Mutating a nanobody against a Rieske domain-containing protein

How does a binder grip a surface where acidic side chains lie among hydrophobic ones? Covering the hydrophobic groups is generally favourable, but taking water away from a carboxylate costs energy unless new partners replace it. That is the problem posed by this site on a Rieske domain-containing protein from unclassified Acidimicrobiaceae. All structures and binding outcomes here are computed, not measured.

Target sequence: MAIANQQSGPNPSKEWELLCGVSELENMEATRIEIDDLKLSVSKIDESIYVVSDMCTHANYSLSDGPLHAENLTIECWKHGAQFCLSTGAALTLPATRPLDTFPTEVHGENVYIYLPRKGNNE

Starting nanobody (VHH) sequence: QVQLQESGGGLVQAGGSLRLSCTTSGRISSSAAVSWFRQAPGEEREFVGAIILSDGSTDYADSVKGRFTISRDNAKNTFYLQMNSLKTEDTAVYYCAANNTSKNYRDGNMLYWGQGTQVTVSS

A model of the two together, with the target as the first chain:
């Protein structure tokens, strides 16, 4: 039996973290997930998973409550209709002008992992 | 990340009652569910019941319906499993578990698990 000690030492600044199980995501649907005070919108479109900040940059409304547009890979704010690119976060239509933060993901087995920015002198 | 810890297990006679506690550290998403599972020796882990945090609704396995009740303490990060009319077949290690969403709360592939607490029901 070879159980490697997988801790790479005390490096708390960055790490892939467990986001959700793949089965927790419905195809063509945005799912709101909160991790460590981050509010995230997680969209599964076929085999692709996109994660953006859940708060519309124009107004403080949850993007996960709005529709996905799979043909354009966008998510729309339900209140004012602003659309954002799921892959880049770009604000594509007014009234939004500022992009969303985006977060890399990887699927390993039945689980989705997210790369969270833990960059800060505050640690 | 979320840590879960069960307590309250022990030895009880058939027909008796026992209350288990699941204490959480870190914030569980308001969109999540907290589930209870159990595993008897040599058996697969099985779903017992869950509480959906967004609306407080509950769901139970048929084998415990009417006998077990799940509740939440509003002032604490604590969830309870009240077990009444216990039977010898309820003997198992009981686990609390959670995902970051309320999807698939019956699925044993949960993201966060407690260490388990032994419940033994004697005839």
């Amino acid at each position: 039996m070879a159980i490697a000690n997988q801790q790479s030492g005390p490096n708390p600044s960055k790490e892939w973290e467990l986001l959700c199980g793949v089965s927790e995501l419905e195809n063509m649907e945005a799912t709101r997930i909160e991790i460590d005070d981050l509010k995230l919108s997680v969209s599964k479109i076929d085999e692709s998973i996109y994660v953006v900040s859940d708060m519309c940059t124009h107004a403080n409304y949850s993007l996960s409550d709005g529709p996905l547009h799979a043909e354009n890979l966008t998510i729309e704010c339900w209140k004012h209709g602003a659309q954002f690119c799921l892959s880049t976060g770009a604000a594509l239509t007014l009234p939004a002008t500022r992009p969303l933060d985006t977060f890399p993901t990887e699927v390993h087995g039945e689980n989705v992992y997210i790369y969270l920015p833990r960059k800060g002198n505050n640690e | 990340q979320v840590q879960l810890q069960e307590s309250g297990g022990g030895l009880v006679q058939a027909g008796g009652s026992l209350r288990l506690s699941c204490t959480t550290s870190g914030r569980i998403s308001s969109s999540a569910a907290v589930s209870w599972f159990r595993q008897a020796p040599g058996e697969e882990r099985e779903f017992v019941g869950a509480i959906i945090l967004s609306d407080g609704s509950t769901d139970y396995a048929d084998s415990v319906k009417g006998r077990f009740t799940i509740s939440r303490d509003n002032a604490k990060n604590t969830f309870y499993l009240q077990m009444n009319s216990l039977k010898t077949e309820d003997t198992a290690v009981y686990y609390c578990a959670a995902n970051n969403t309320s999807k698939n709360y019956r699925d044993g592939n949960m993201l966060y698990w407690g260490q388990g607490t032994q419940v033994t029901v004697s005839s």

Residues are numbered sequentially along each chain, not by an antibody scheme. Every mutation is in the binder and is made on the running best, initially the starting design.

1. What do Asn99Ser and Leu111Ala, both in the CDR3 loop, do to binding? Result: They weaken predicted binding. Neither this design nor the start can be placed reliably on the target, so contacts cannot explain the loss. Both side chains shrink, and their effects cannot be separated.

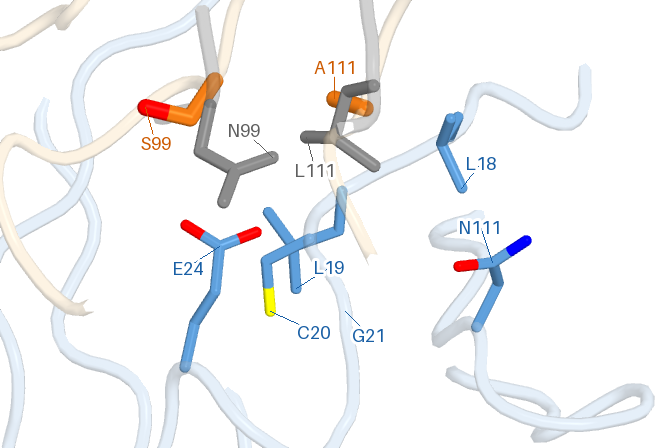
Asn99Ser and Leu111Ala near target Leu18, Cys20 and Glu24, with old side chains gray, new ones orange and target residues blue. In every panel, a dashed line is a polar contact in that particular model; the text follows the consensus of the predictions, so the two can differ.

2. Judge the Lys103His design, altered in CDR3: does binding drop? Result: No, it is predicted to hold steady. A defined pose emerges, with His103 hydrogen-bonding to the backbone of target Glu24 and resting against target Glu24 and Thr31. This brings no clear advantage, so the start remains the running best.

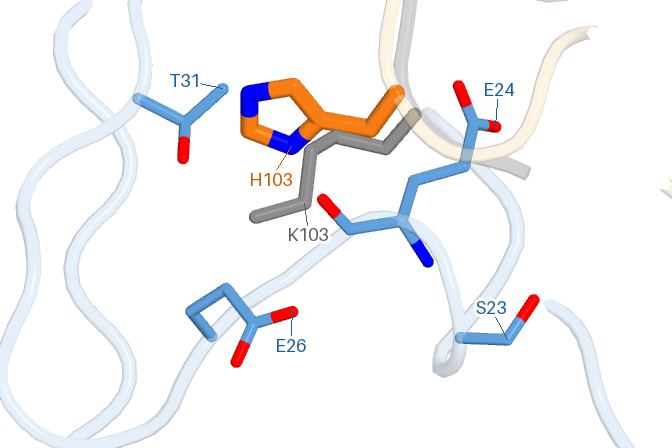
Lys103His with target Ser23, Glu24, Glu26 and Thr31.

3. Is Thr101Lys, in CDR3, likely to strengthen binding? Result: No, it is predicted to weaken it. There is no dependable pose to show why. A long, positive side chain apparently need not help just because the target is acidic, and Thr101 stays.

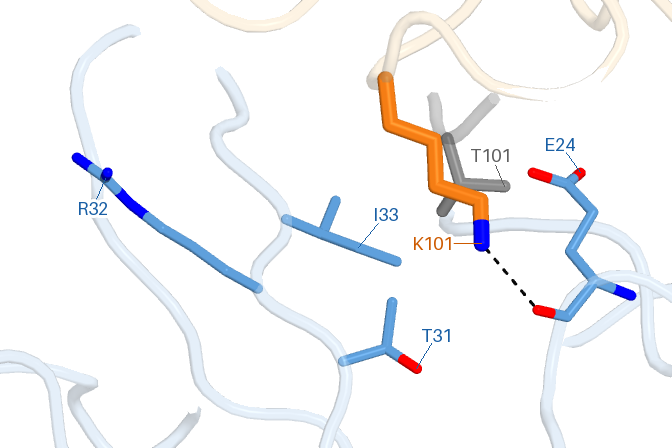
Thr101Lys with target Glu24, Thr31, Arg32 and Ile33.

4. Is Ser29Asp, in the CDR1 loop, affinity-enhancing, affinity-reducing or neutral? Result: Affinity-reducing, as modelled, so Ser29 stays. The added carboxylate might be repelled by the target's acidic groups, but with the pose uncertain this is only an inference.

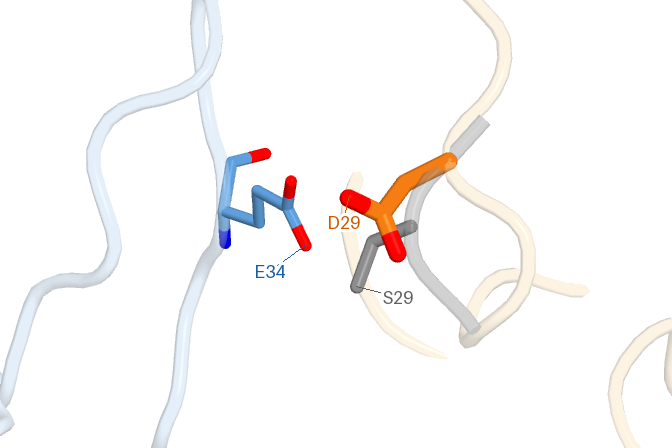
Ser29Asp with target Glu34.

5. How do the CDR3 mutations Asn100Asp and Leu111Gly affect the thermodynamic favourability of binding? Result: It is predicted to go down, and neither is kept. One adds a negative charge, while the other removes a hydrophobic side chain and loosens the backbone. Either could be costly, and no reliable structure distinguishes them.

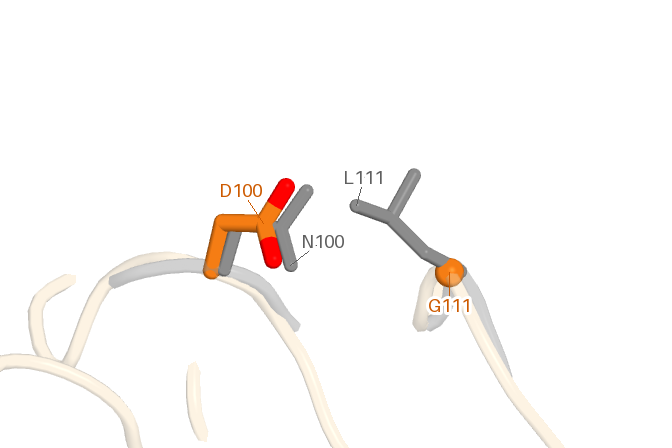
Asn100Asp and Leu111Gly, with the old binder laid onto the new pose.

6. Claim: Asn99Tyr, in CDR3, makes a better binder than the running best. Agree or disagree? Result: Disagree; it is predicted to bind worse. A large aromatic ring replaces a small amide, but the binder's placement stays unresolved, as does the cause. The start is still the running best.

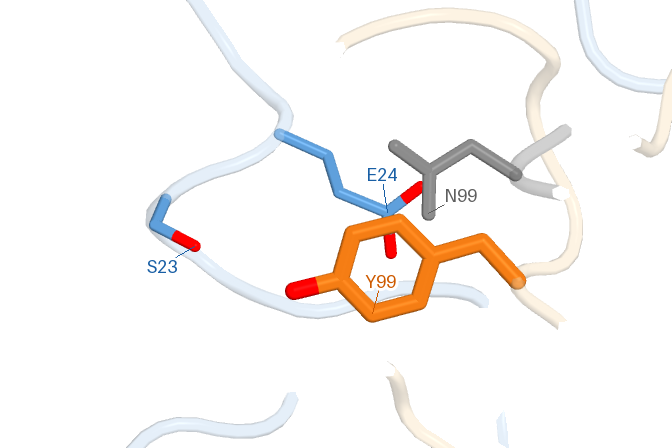
Asn99Tyr with target Ser23 and Glu24.

7. What does Ser31Thr, in CDR1, do to binding? Result: It strengthens predicted binding. Where the start has no settled pose, binder Thr31 now lies against the target strand at Arg32, Ile33 and Glu34, hydrogen-bonding to the backbone of Glu34. Threonine keeps serine's hydroxyl and adds a methyl group, which probably improves the fit along this strand. This design becomes the running best.

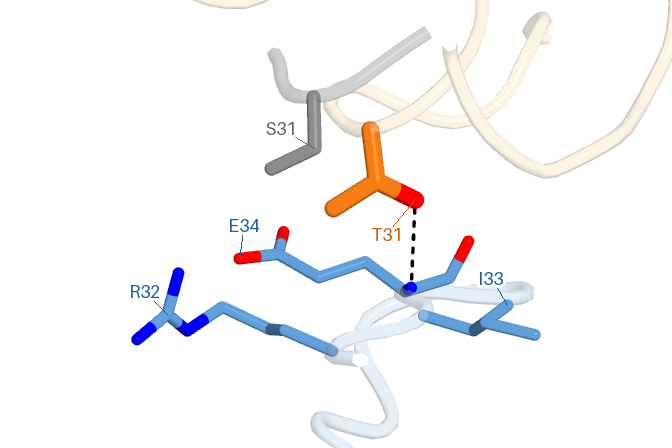
Ser31Thr with target Arg32, Ile33 and Glu34.

8. Judge the Ile28Thr design, altered in CDR1: does binding drop? Result: Yes, it is predicted to drop. Neither residue at position 28 touches the target consistently, but contacts change elsewhere. Binder Arg27 gains salt bridges to target Glu17 and Asp36 and meets target Ile35. Meanwhile, binder Ser29 and Ser30 lose their hydrogen bonds to target Glu34, and binder Gln1 leaves target Glu17. The losses may outweigh the gains, and the running best is unchanged.

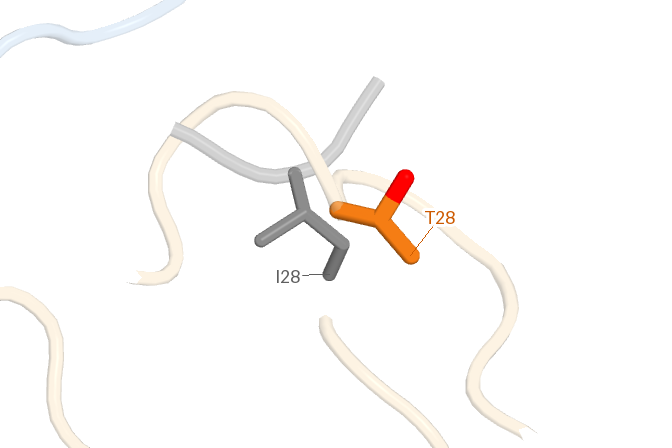
Close-up of Ile28Thr.

9. Are Lys103Val and Leu111Met, in CDR3, likely to strengthen binding? Result: No, predicted binding is far weaker. In the running best, Lys103 forms a salt bridge with target Glu29 and a hydrogen bond with target Thr31, while binder Leu111 sits against target Leu18 and Cys20. The new design has no reliable pose. Valine cannot make lysine's polar bonds, and flexible methionine may fit less snugly, so either could be responsible. Both are dropped.

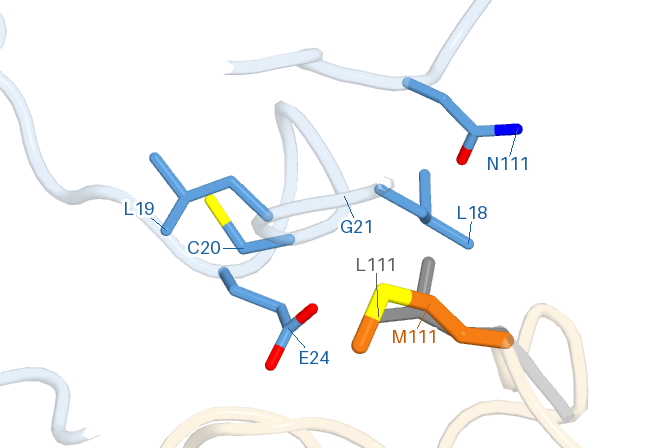
Leu111Met with target Leu18, Leu19, Cys20 and Gly21.

10. Is Ala32Gly, in CDR1, affinity-enhancing, affinity-reducing or neutral? Result: Affinity-enhancing in the prediction. Neither residue makes lasting contact with the target, and binder Gln1 stops resting on target Glu17, so contacts do not explain the gain. Glycine may let the backbone beside binder Thr31 relax. Gly32 joins Thr31 in the running best.

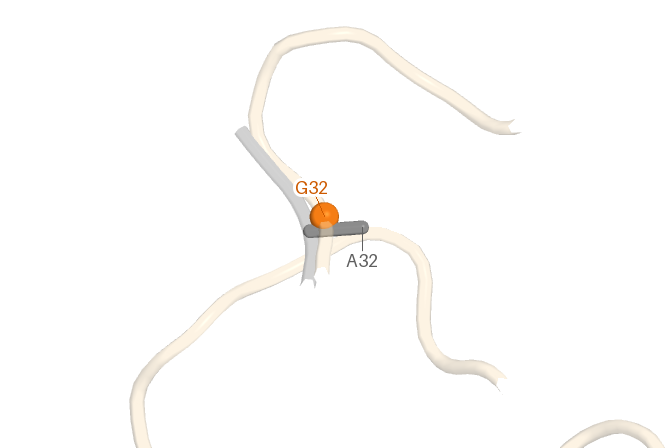
Close-up of Ala32Gly.

11. How do Thr31Asn in CDR1 and Lys103Leu in CDR3 affect the favourability of binding? Result: It is predicted to fall sharply. Beforehand, binder Thr31 lies along target Arg32 to Glu34, and binder Lys103 bonds to target Glu29 and Thr31. Afterwards, the pose is uncertain. Asparagine lacks threonine's methyl group and leucine lacks lysine's charge, and either loss could matter. Neither mutation is carried forward.

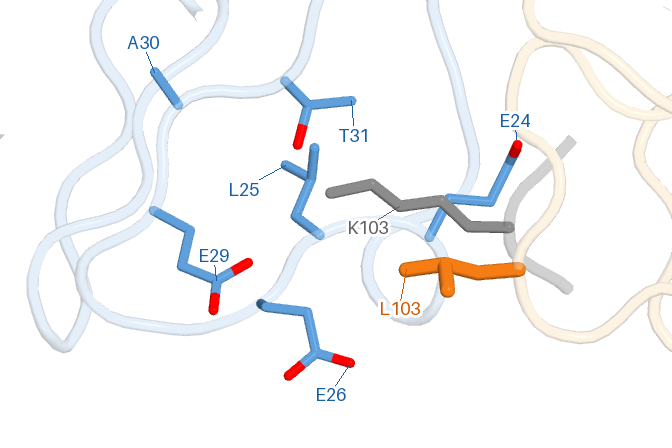
Lys103Leu with target Glu24, Glu26, Glu29 and Thr31.

12. Claim: Thr101His, in CDR3, makes a better binder than the running best. Agree or disagree? Result: Disagree; predicted binding is about equal. Thr101 hydrogen-bonds to target Glu24 and touches both it and Ile33, whereas His101 leans on target Thr31 and Ile33. Binder Asn99 also loses its hydrogen bond to target Glu24. Binder Lys103 trades its bonds with target Glu29 and Thr31 for a salt bridge to Glu26 and contact with Glu24. These exchanges seem to cancel, and Thr101 stays.

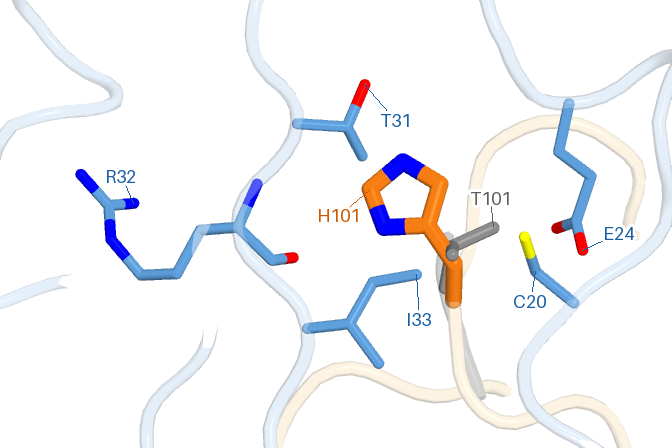
Thr101His with target Glu24, Thr31 and Ile33.

13. What does Leu111Trp, in CDR3, do to binding? Result: It greatly weakens predicted binding. Leucine covers target Leu18 and Cys20, but with tryptophan the binder cannot be placed with confidence. The rigid double ring may be too large or poorly shaped for this patch, and Leu111 stays.

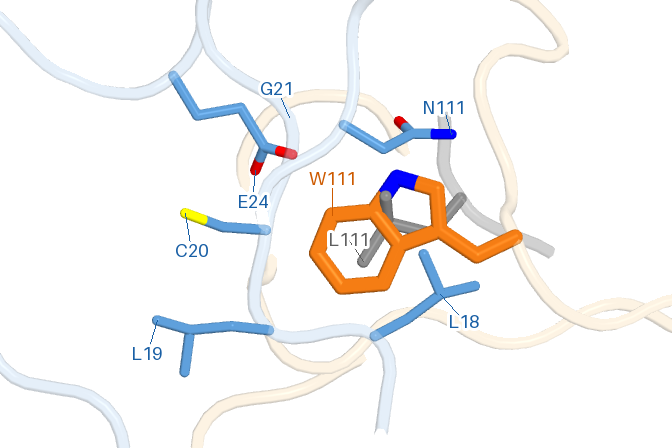
Leu111Trp with target Leu18, Cys20, Gly21 and Glu24.

14. Judge the design combining Ile28Thr in CDR1 with Tyr112Phe in CDR3: does binding drop? Result: No, it is predicted to climb a long way. The pose shifts, and where Ile28 has no steady partner, Thr28 hydrogen-bonds to target Asp36 through both backbone and side chain. Phe112 rests on target Leu18, as tyrosine does. Binder Gln1 and Arg27 gain a hydrogen bond and a salt bridge, respectively, with target Glu17. Binder Asn99 and Thr101 give up some contact with target Glu24, and binder Lys103 loses its salt bridge to target Glu29. Ile28Thr alone is unfavourable in design 8, so its contribution may depend on Phe112, Gly32 or both. The pair shares the credit and enters the running best.

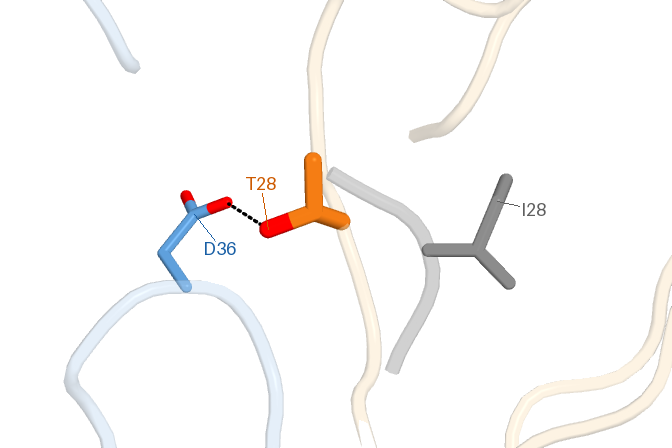
Ile28Thr with target Asp36, the old binder laid onto the new pose.

15. Is Leu111Tyr, in CDR3, likely to strengthen binding? Result: No, it is predicted to be neutral. Tyrosine keeps leucine's contact with target Leu18, exchanges target Cys20 for Gly21 and Glu24, and hydrogen-bonds to target Ser23. Binder Thr101 also regains packing against target Glu24. The new contacts may simply offset the lost one, and Leu111 is retained.

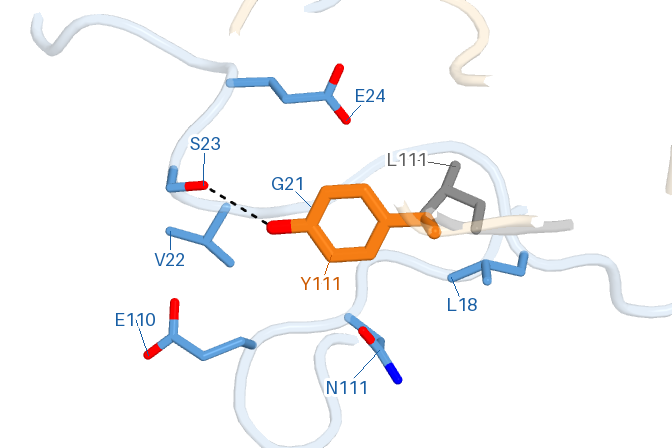
Leu111Tyr with target Leu18, Gly21, Ser23 and Glu24.

The best overall is design 14, which carries Ile28Thr, Ser31Thr, Ala32Gly and Tyr112Phe. It has a confidently modelled interface and is predicted to bind far better than the start.

Final sequence: QVQLQESGGGLVQAGGSLRLSCTTSGRTSSTGAVSWFRQAPGEEREFVGAIILSDGSTDYADSVKGRFTISRDNAKNTFYLQMNSLKTEDTAVYYCAANNTSKNYRDGNMLFWGQGTQVTVSS

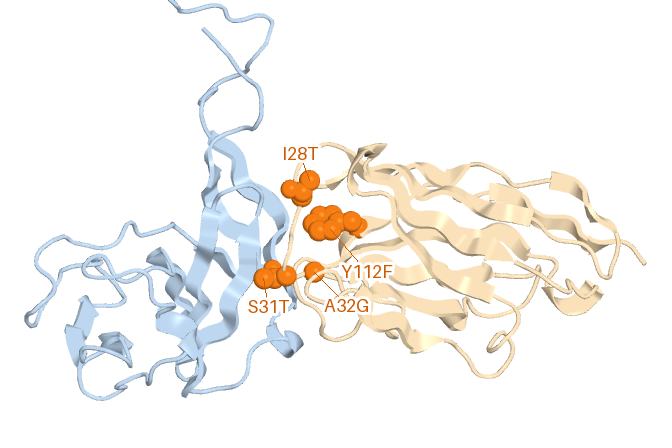
The whole final complex, with the target pale blue, the binder pale orange and side chains that differ from the start as orange spheres.

What does this target want from a binder? The predictions favour a CDR1 of small hydroxyl-bearing residues along target Arg32 to Asp36. Binder Thr28 bonds to target Asp36, binder Ser29 and Ser30 bond to target Glu34, and binder Thr31 combines a hydrogen bond with packing on the strand. Binder Arg27 pairs with target Glu17 and Asp36, and glycine is preferred to alanine at binder position 32.

In CDR3, the predictions favour polar side chains followed by moderately sized hydrophobic ones. Binder Asn100 bonds to the backbone of target Leu19, binder Thr101 and Lys103 to target Glu24, and binder Asn104 to target Ser23. Binder Leu111 and Phe112 cover the patch around target Leu18. Histidine at binder position 101 or 103, or tyrosine at 111, is tolerated where tried but adds no clear gain.

The predictions argue against aspartate at binder position 29, tyrosine at 99, lysine at 101 and especially tryptophan at 111. Aliphatic residues at 103 and very small ones at 111 also look risky, although they appear only alongside other mutations.